Researcher: The target is a Recombinase family protein from Nocardia, and the sequence may cover only one domain of it.

Target sequence: MSTPRAVGYLRRDISGEHQPWHETGIRSVASRTGYTLCKTVALSGTADDPIAQLIDTVRRSRAEAVIVPTLEHVGGEVPERLLREVTEVIPVDNPHQSIARWPLAALLAPPDRDRRPDPHTTNAKPRQ

Starting nanobody, with residues counted straight along the chain: EVQLVESGGGLVQAGGSLRLSCVASGIDIEFHFMAWYRQPPGNERDWVATIRFSRTYYADSVKGRFTVSRDNAKNTLYLQMNSLEPEDTATYYCWDVHTKIWGQGTLVTVSS

Folding the sequences together gives this model.
Amino acid sequence: MSTPRAVGYLRRDISGEHQPWHETGIRSVASRTGYTLCKTVALSGTADDPIAQLIDTVRRSRAEAVIVPTLEHVGGEVPERLLREVTEVIPVDNPHQSIARWPLAALLAPPDRDRRPDPHTTNAKPRQ
Amino acid sequence: EVQLVESGGGLVQAGGSLRLSCVASGIDIEFHFMAWYRQPPGNERDWVATIRFSRTYYADSVKGRFTVSRDNAKNTLYLQMNSLEPEDTATYYCWDVHTKIWGQGTLVTVSS
């Protein structure tokens, strides 16, 4: 496994008629930002806790990121409990405004040279 | 195929400056976590700096002296190193966090 995973997320009541376009944008941004998109979760705007349902999906998928059409889909401001579960939340409409929790130590650490017998002194070998 | 090629290393006197470049192909660095690492002679690789979108992060030992940046049109990552010290002597590598691809490195030697 060489590429980290992402989950797409949208609120059907926010997307409205644009939901197919939003799903396409999520797929495109996942590819461009270096993630494998596992699935896109589309939930209705119920009063229940859709962020908890998203978190459940993130955990089951072992995803490291969430990709949304706009930050409105997660409430305009990314909830802290979601940021505890993922490295970043990326809005398709403005990926440069992605929200990340610092520190990202797990993503910043180089591969452990003692984890496998292969040395880490060469250029990366194809493992893909 | 992802490739990262560093350049700009060389010999410089303490207190001097160098700018390192890392030209990428096969990825769009604008949209990746990109990092600089360095490996001092006989030692392990140490993290130096990371850039993701508009966010930059630095190791404590280089804060205020080093600046990571990129030129998206050239798909090139930069490391501006100022106020260099002999302890900065190392081979410098760029690294794509997502693909886990390293460049071949460029040697920086800082003399007293």

The structures and the binding outcomes here are all computational estimates drawn from predicted interfaces, and none has been measured.

Researcher: The first trial combines three mutations: Phe53→Asn in CDR2, with Val97→Phe and His98→Met in CDR3. In the starting binder, Phe53 lies against the target's Pro95, His96 and Ser98. Val97 meets Leu107, and His98 rests on Gly34 and Tyr35 while hydrogen-bonding to the backbone of Gly34. Can I order this variant without worrying about losing binding?

Modeller: No, binding likely drops, so the starting design stays the incumbent. The model finds no dependable placement for the variant, which leaves its new contacts unreadable. Small, polar Asn53 may be a poor replacement for an aromatic ring beside Pro95, but the three mutations came together and none can be singled out.

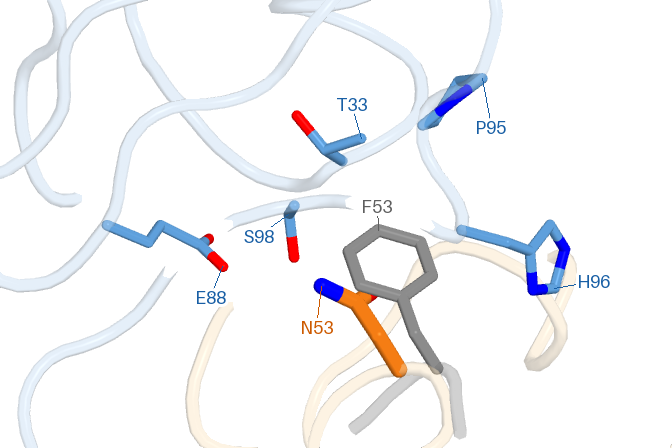
Phe53→Asn, laid onto the earlier design's pose near target residues Thr33, Glu88, Pro95, His96 and Ser98, with the old side chain gray, the new one orange and the target's residues blue. In every panel, a dashed line is a polar contact in that particular model; only those that persist from model to model count as bonds in the text.

Researcher: Next is a single CDR3 mutation, Thr99→Phe. Thr99 has no steady contact with the target. How does this variant compare with the incumbent in its affinity for the target?

Modeller: It is predicted to outperform the incumbent by a large margin, and it takes over that role. Phe99 now lies against the target's Thr3 and Gly34. The pose shifts too: the binder's His32 reaches Thr33 and His98 reaches Pro4, while Phe33 gives up Glu88. The likely reason is size, since a broad aromatic ring offers contact surface that threonine lacks.

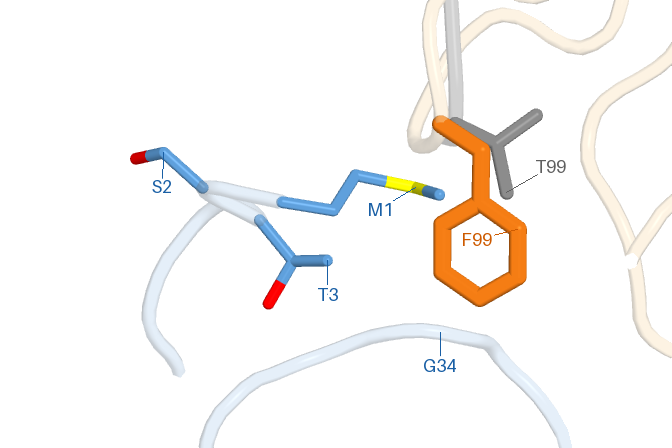
Thr99→Phe, drawn with target residues Met1, Ser2, Thr3 and Gly34.

Researcher: Now a CDR2 mutation on that new incumbent, Arg52→Lys. Arg52 forms a salt bridge with the target's Glu88, and lysine keeps the positive charge. Would the complex be more or less stable?

Modeller: Much less stable, according to the prediction, so Arg52 stays. Lys52 still pairs with Glu88 and lies against it, and the binder's Glu44 even gains a salt bridge with the target's Arg113 as the pose shifts. The listed contacts therefore don't explain the fall. They show only that keeping the charge is not enough here.

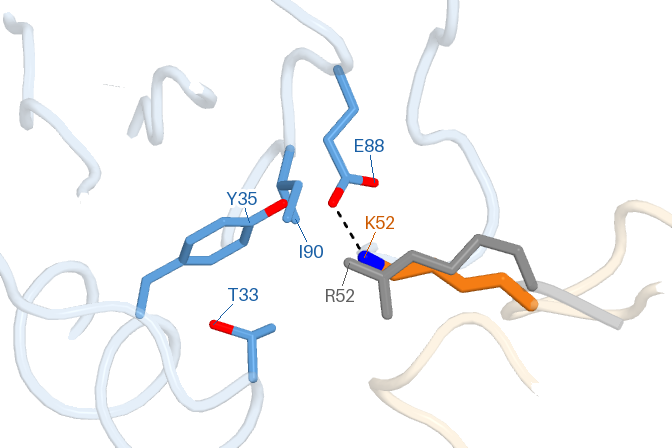
Arg52→Lys, drawn with target residues Thr33, Tyr35, Glu88 and Ile90.

Researcher: Back in CDR3, the trial is His98→Ser. In the incumbent, His98 lies against the target's Pro4 and Tyr35 and hydrogen-bonds to the backbone of Thr33. Does the variant still hold onto the target as well as before?

Modeller: No, it is predicted to hold on far less well, and the incumbent is unchanged. The pose moves, and Ser98 only grazes Pro4 and Thr33. Serine is probably too small to fill the space the histidine ring occupied.

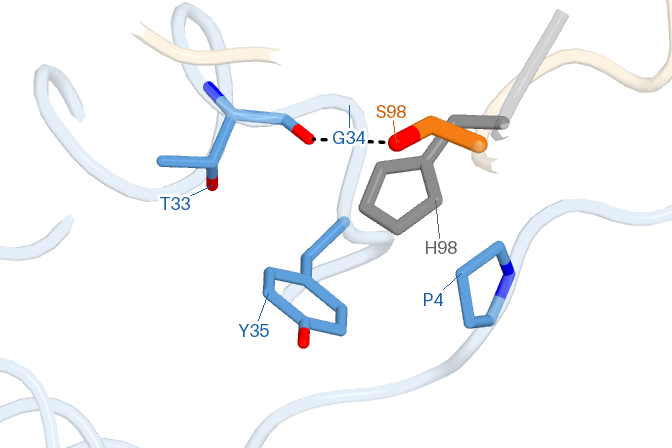
His98→Ser, drawn with target residues Pro4, Thr33, Gly34 and Tyr35.

Researcher: This trial makes three mutations: Tyr57→Phe in CDR2, and His98→Asn and Phe99→Asn in CDR3. Tyr57 touches the target's Leu104. His98 has the contacts just described, and Phe99 covers Thr3 and Gly34. Can I order it safely?

Modeller: No, binding is expected to drop sharply, and the incumbent stays. No trustworthy pose comes out, so the replacements' contacts are unknown. Losing two aromatic rings from CDR3 may well matter, though the trial can't divide the blame among its three mutations.

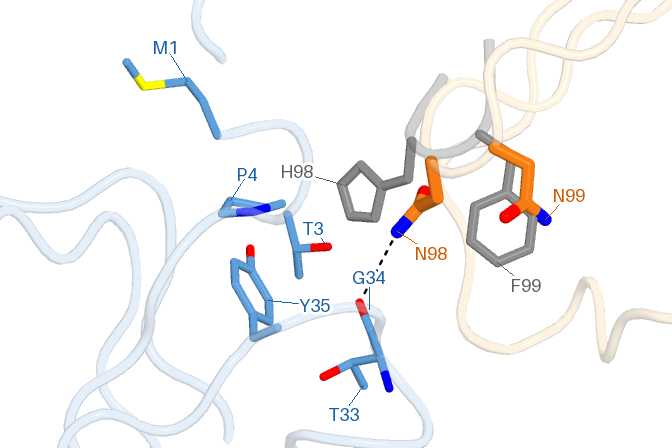
His98→Asn and Phe99→Asn, drawn with target residues Met1, Thr3, Pro4, Thr33, Gly34 and Tyr35.

Researcher: In CDR1, the mutation is His32→Asn. His32 hydrogen-bonds to the backbone of the target's Arg32 and rests on Thr33. How does the variant's affinity compare with the incumbent's?

Modeller: It falls far short in the prediction, so His32 is kept. Asn32 makes only slight contact with the target's Arg32. In the shifted pose, the binder's Arg52 gains a hydrogen bond to the backbone of Thr33 and His98 gains one to the backbone of Gly34, yet these don't rescue it. Asparagine's shorter side chain probably reaches this edge poorly.

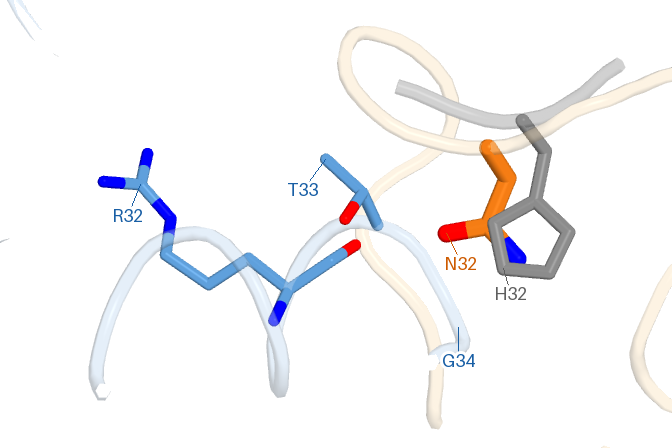
His32→Asn, drawn with target residues Arg32, Thr33 and Gly34.

Researcher: The next trial joins Phe31→Pro in CDR1, Arg55→Phe in CDR2 and Val97→Leu in CDR3. Phe31 lies against the target's Arg32, Thr33 and Pro95. Arg55 has a salt bridge with Glu88, hydrogen bonds to Ser98 and its backbone, and contact with Ala100. Val97 has no steady target contact in the incumbent. Would the complex be more or less stable?

Modeller: Far less stable, by prediction, and nothing is carried forward. The variant has no reliable modelled pose. One cost is plain chemistry: uncharged Phe55 cannot form the salt bridge with Glu88. How much that contributes, beside the other two mutations, is unresolved.

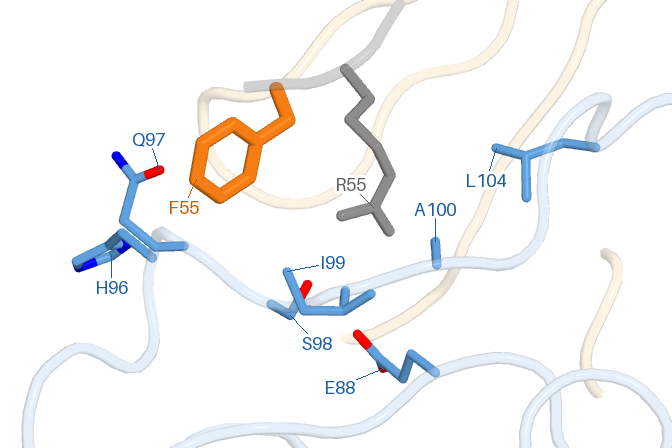
Arg55→Phe, drawn with target residues Glu88, His96, Gln97, Ser98, Ile99, Ala100 and Leu104.

Researcher: Here is a small CDR3 change by itself, Val97→Ala. As before, Val97 has no steady contact with the target. Does the variant hold on as well as the incumbent?

Modeller: No, the prediction has it holding on far less well, so Val97 stays. The model can't settle on a pose for it. Since valine was making no steady contact, the contacts offer no explanation for so large a loss.

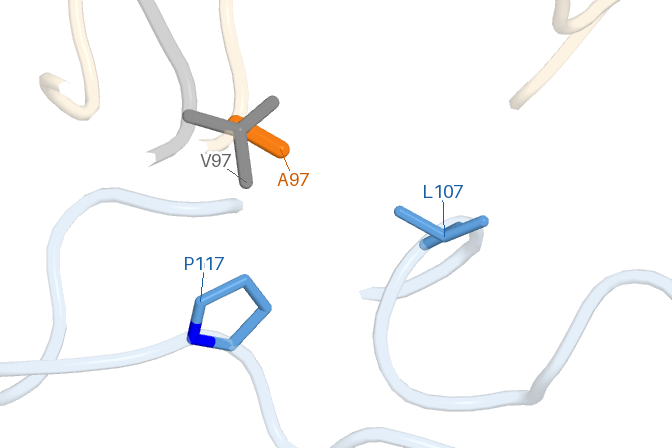
Val97→Ala, drawn with target residues Leu107 and Pro117.

Researcher: This trial has Ser54→Tyr in CDR2, plus Val97→Trp and Ile101→Arg in CDR3. Ser54 hydrogen-bonds to the target's His96, while Val97 and Ile101 touch nothing steadily. Can I order it without worrying about losing binding?

Modeller: No, a large drop is predicted, and the incumbent stands. Trp97 does gain contacts with the target's Pro4, Tyr35, Glu64 and Leu108, and Tyr54 lies against His96, but Arg101 finds no partner. Elsewhere, His32 loses its hydrogen bond to the backbone of Arg32, Phe53 leaves Ile90 and Phe99 leaves Gly34. Bulky Trp97 may push neighbouring contacts out of place, though the mutations can't be separated.

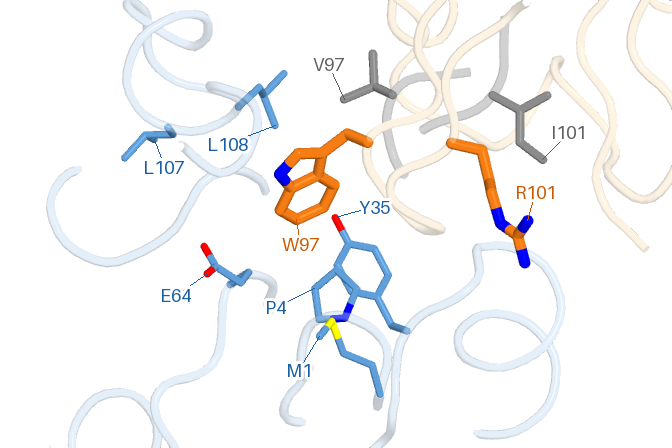
Val97→Trp and Ile101→Arg, drawn with target residues Met1, Pro4, Tyr35, Glu64, Leu107 and Leu108.

Researcher: Now Phe31→Met in CDR1 comes with Arg52→Lys and Tyr57→Thr in CDR2. Phe31 covers the target's Arg32, Thr33 and Pro95, Arg52 pairs with Glu88, and Tyr57 touches Leu104. How does this compare with the incumbent?

Modeller: It is predicted to fall far short, so all three original residues remain. Met31 keeps the same three neighbours. Lys52 keeps its salt bridge and adds a hydrogen bond to Tyr35 and contact with Trp102 of the target, where Thr57 also lands. Arg52→Lys alone already did far worse on this same incumbent, so it is a likely contributor. The other two remain untested singly.

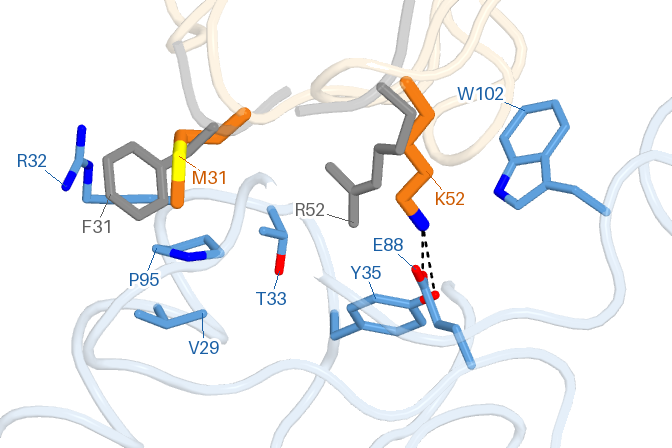
Phe31→Met and Arg52→Lys, drawn with target residues Val29, Arg32, Thr33, Tyr35, Glu88, Pro95 and Trp102.

Researcher: The next set is Glu30→Asp in CDR1, Phe53→Trp in CDR2 and His98→Phe in CDR3. Glu30 hydrogen-bonds to the target's His96. Phe53 lies against Ile90, Pro95, His96 and Ser98. His98 touches Pro4 and Tyr35 and hydrogen-bonds to the backbone of Thr33. Would the complex be more or less stable?

Modeller: More stable, by prediction, and this variant becomes the incumbent. Trp53 keeps Phe53's neighbours and adds Thr33, while Phe98 touches Pro4, Gly34 and Tyr35. Asp30 has only slight contact with His96, and the binder's Arg55 loses its salt bridge with Glu88. Larger aromatic surface probably helps, but the gain belongs to the set, not to any one mutation.

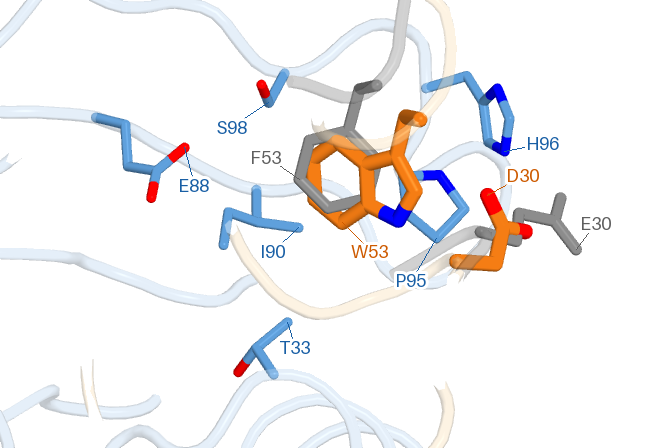
Phe53→Trp and Glu30→Asp, drawn with target residues Thr33, Glu88, Ile90, Pro95, His96 and Ser98.

Researcher: Position 32 in CDR1 comes up again, this time as His32→Arg. His32 still hydrogen-bonds to the backbone of the target's Arg32 and touches Thr33. Does the variant hold on as well as before?

Modeller: Yes, about as well in the prediction, which is not enough to replace the incumbent. Arg32 of the binder hydrogen-bonds to the backbone of Thr33 and still rests on that residue. Asp30 now meets His96 and Trp53 hydrogen-bonds to Glu88, while Arg55 loses its hydrogen bond to Ser98. Arginine is long and polar enough to stand in for histidine, which may explain the level result.

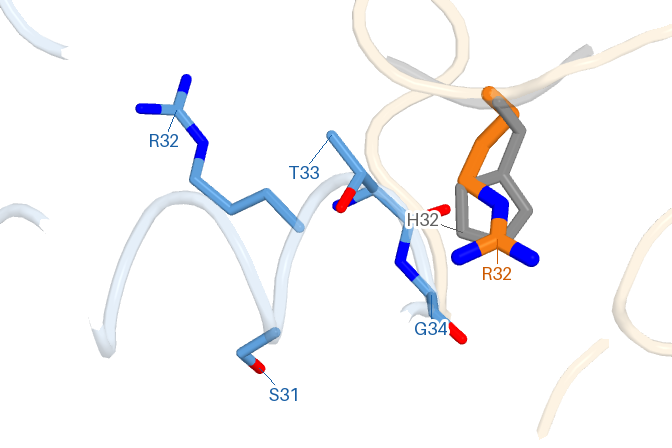
His32→Arg, drawn with target residues Ser31, Arg32, Thr33 and Gly34.

Researcher: His32→Arg returns here alongside Ser54→Asp and Tyr57→Asp, both in CDR2. In the incumbent, His32 has the contacts just given, Ser54 only brushes the target's His96, and Tyr57 has no steady contact. Can I order this without worrying about losing binding?

Modeller: Yes, binding should improve, and all three mutations enter the incumbent. The binder's Arg32 hydrogen-bonds to the backbones of Arg32 and Thr33, Asp54 to His96, and Asp57 to the backbone of Ala105. Arg55 loses its hydrogen bonds to Ser98 and its backbone. Because His32→Arg alone was level, the gain probably depends on one or both aspartates, whose polar groups find partners here.

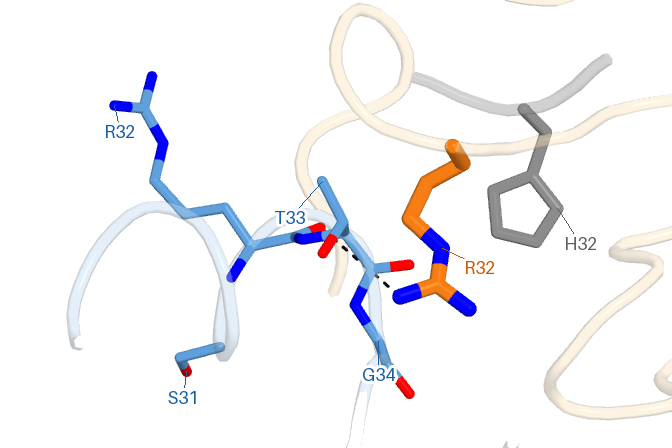
His32→Arg within the triple variant, drawn with target residues Ser31, Arg32, Thr33 and Gly34.

Researcher: Three more mutations follow: Phe33→Leu in CDR1, Arg52→Ile in CDR2 and Phe98→Tyr in CDR3. Phe33 sits against the target's Leu104, Leu107 and Leu108. Arg52 pairs with Glu88 and touches Leu104, and Phe98 covers Pro4, Gly34 and Tyr35. How does the affinity compare?

Modeller: It is predicted to fall far short, and the incumbent is unchanged. No dependable pose emerges. Ile52 has no charge, so the salt bridge with Glu88 is impossible, and that is a probable part of the loss. The effects of Leu33 and Tyr98 can't be told apart from it.

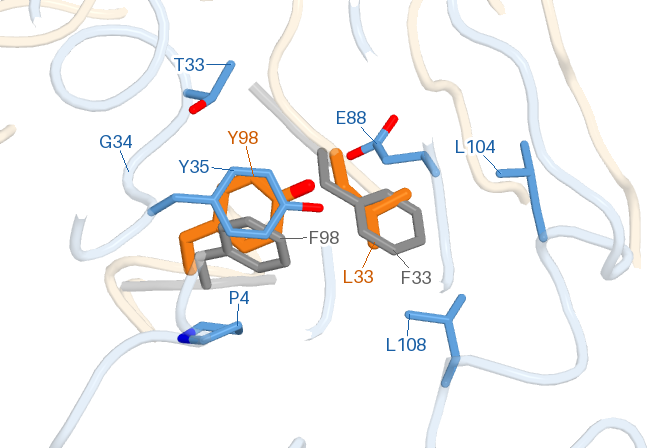
Phe98→Tyr and Phe33→Leu, laid onto the earlier design's pose with target residues Pro4, Thr33, Gly34, Tyr35, Glu88, Leu104 and Leu108.

Researcher: The next trial takes Phe31→Tyr in CDR1, Trp53→Asn in CDR2 and Trp95→Gln in CDR3. Phe31 lies against the target's Val29, Arg32, Thr33 and Pro95. Trp53 covers Thr33, Ile90, Pro95, His96 and Ser98 and hydrogen-bonds to Glu88. Trp95 has no steady contact. Would the complex be more or less stable?

Modeller: Much less stable, as predicted, so none is kept. Tyr31 trades Val29 for His96. Asn53 keeps only His96 and a hydrogen bond to the backbone of Pro95, and Gln95 touches nothing steadily. Asp54 also loses its hydrogen bond to His96. The small Asn53 probably gives up too much of tryptophan's surface, though its share of the loss is not isolated.

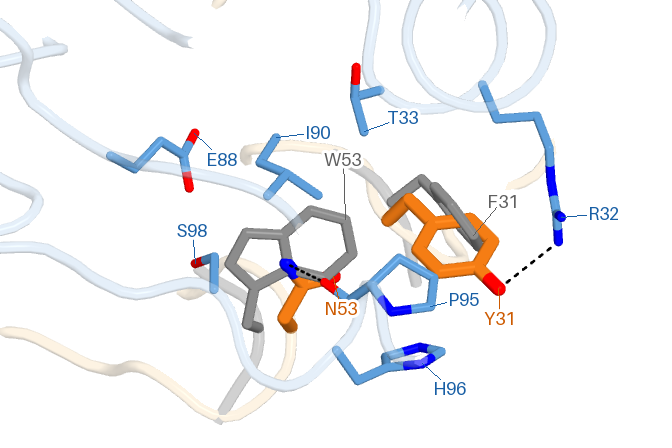
Trp53→Asn and Phe31→Tyr, drawn with target residues Arg32, Thr33, Glu88, Ile90, Pro95, His96 and Ser98.

Researcher: This one pairs Phe33→Ile in CDR1 with Arg55→Phe and Ala59→Glu in CDR2. Phe33 meets the target's Leu104, Leu107 and Leu108, Arg55 now touches Leu104, and Ala59 has no steady contact. Does the variant hold on as well as the incumbent?

Modeller: No, it is predicted to hold on far less well, and the incumbent stays. The binder settles in a different pose, where Ile33 reaches only Leu104 and neither Phe55 nor Glu59 has a steady contact. Isoleucine's smaller, non-aromatic side chain may cover the leucines less fully, but the three mutations can't be untangled.

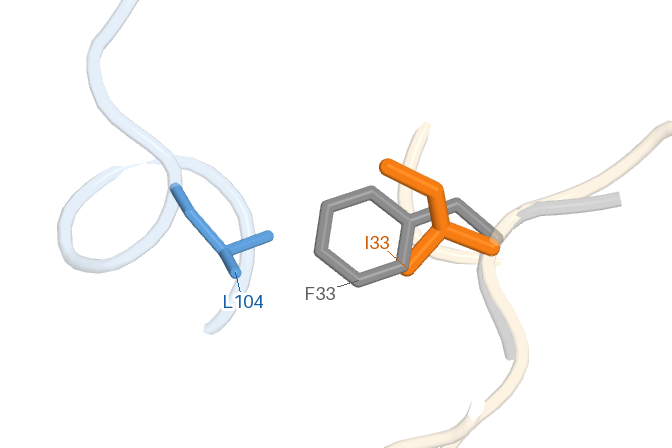
Phe33→Ile, with the old binder laid onto the new pose beside target residue Leu104.

Researcher: Which design finishes as the overall best?

Modeller: The one carrying Glu30→Asp, His32→Arg, Phe53→Trp, Ser54→Asp, Tyr57→Asp, His98→Phe and Thr99→Phe. It is predicted to bind far better than the starting nanobody.

Final nanobody: EVQLVESGGGLVQAGGSLRLSCVASGIDIDFRFMAWYRQPPGNERDWVATIRWDRTDYADSVKGRFTVSRDNAKNTLYLQMNSLEPEDTATYYCWDVFFKIWGQGTLVTVSS

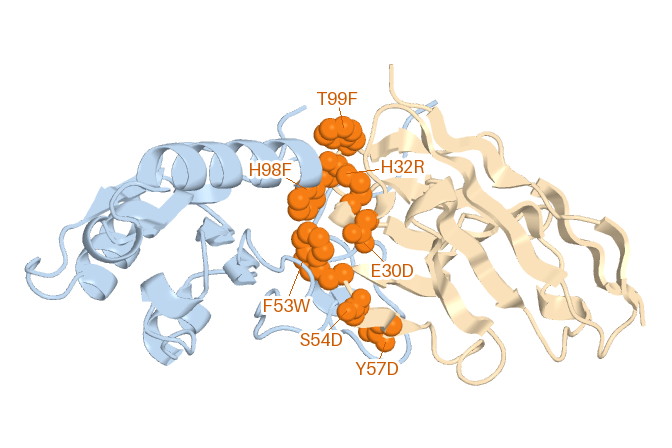
The whole final complex, with the target pale blue, the binder pale orange and the side chains that differ from the start shown as orange spheres.

Researcher: What does this target want from a binder?

Modeller: The predictions favor aromatic side chains over its nonpolar patches. Phe99 against Thr3 and Gly34 has the clearest support, as a large gain from one mutation. At position 98, a ring against Pro4 and Tyr35 looks useful, and serine alone is far worse. Trp53 spans Ile90, Pro95 and His96, and Asn53 appears only in losing sets. Phe31 and Phe33 are also best kept, although their replacements were never tested singly.

Charge matters at position 52: keep arginine facing Glu88, because even lysine is far worse. Position 32 accepts histidine or arginine, but not asparagine. Asp54 near His96 and Asp57 near the backbone of Ala105 look favorable, with their separate shares unknown. Avoid trimming Val97 to alanine, even though the contacts don't show why it matters, and be wary of larger residues there, which appear only in losing sets.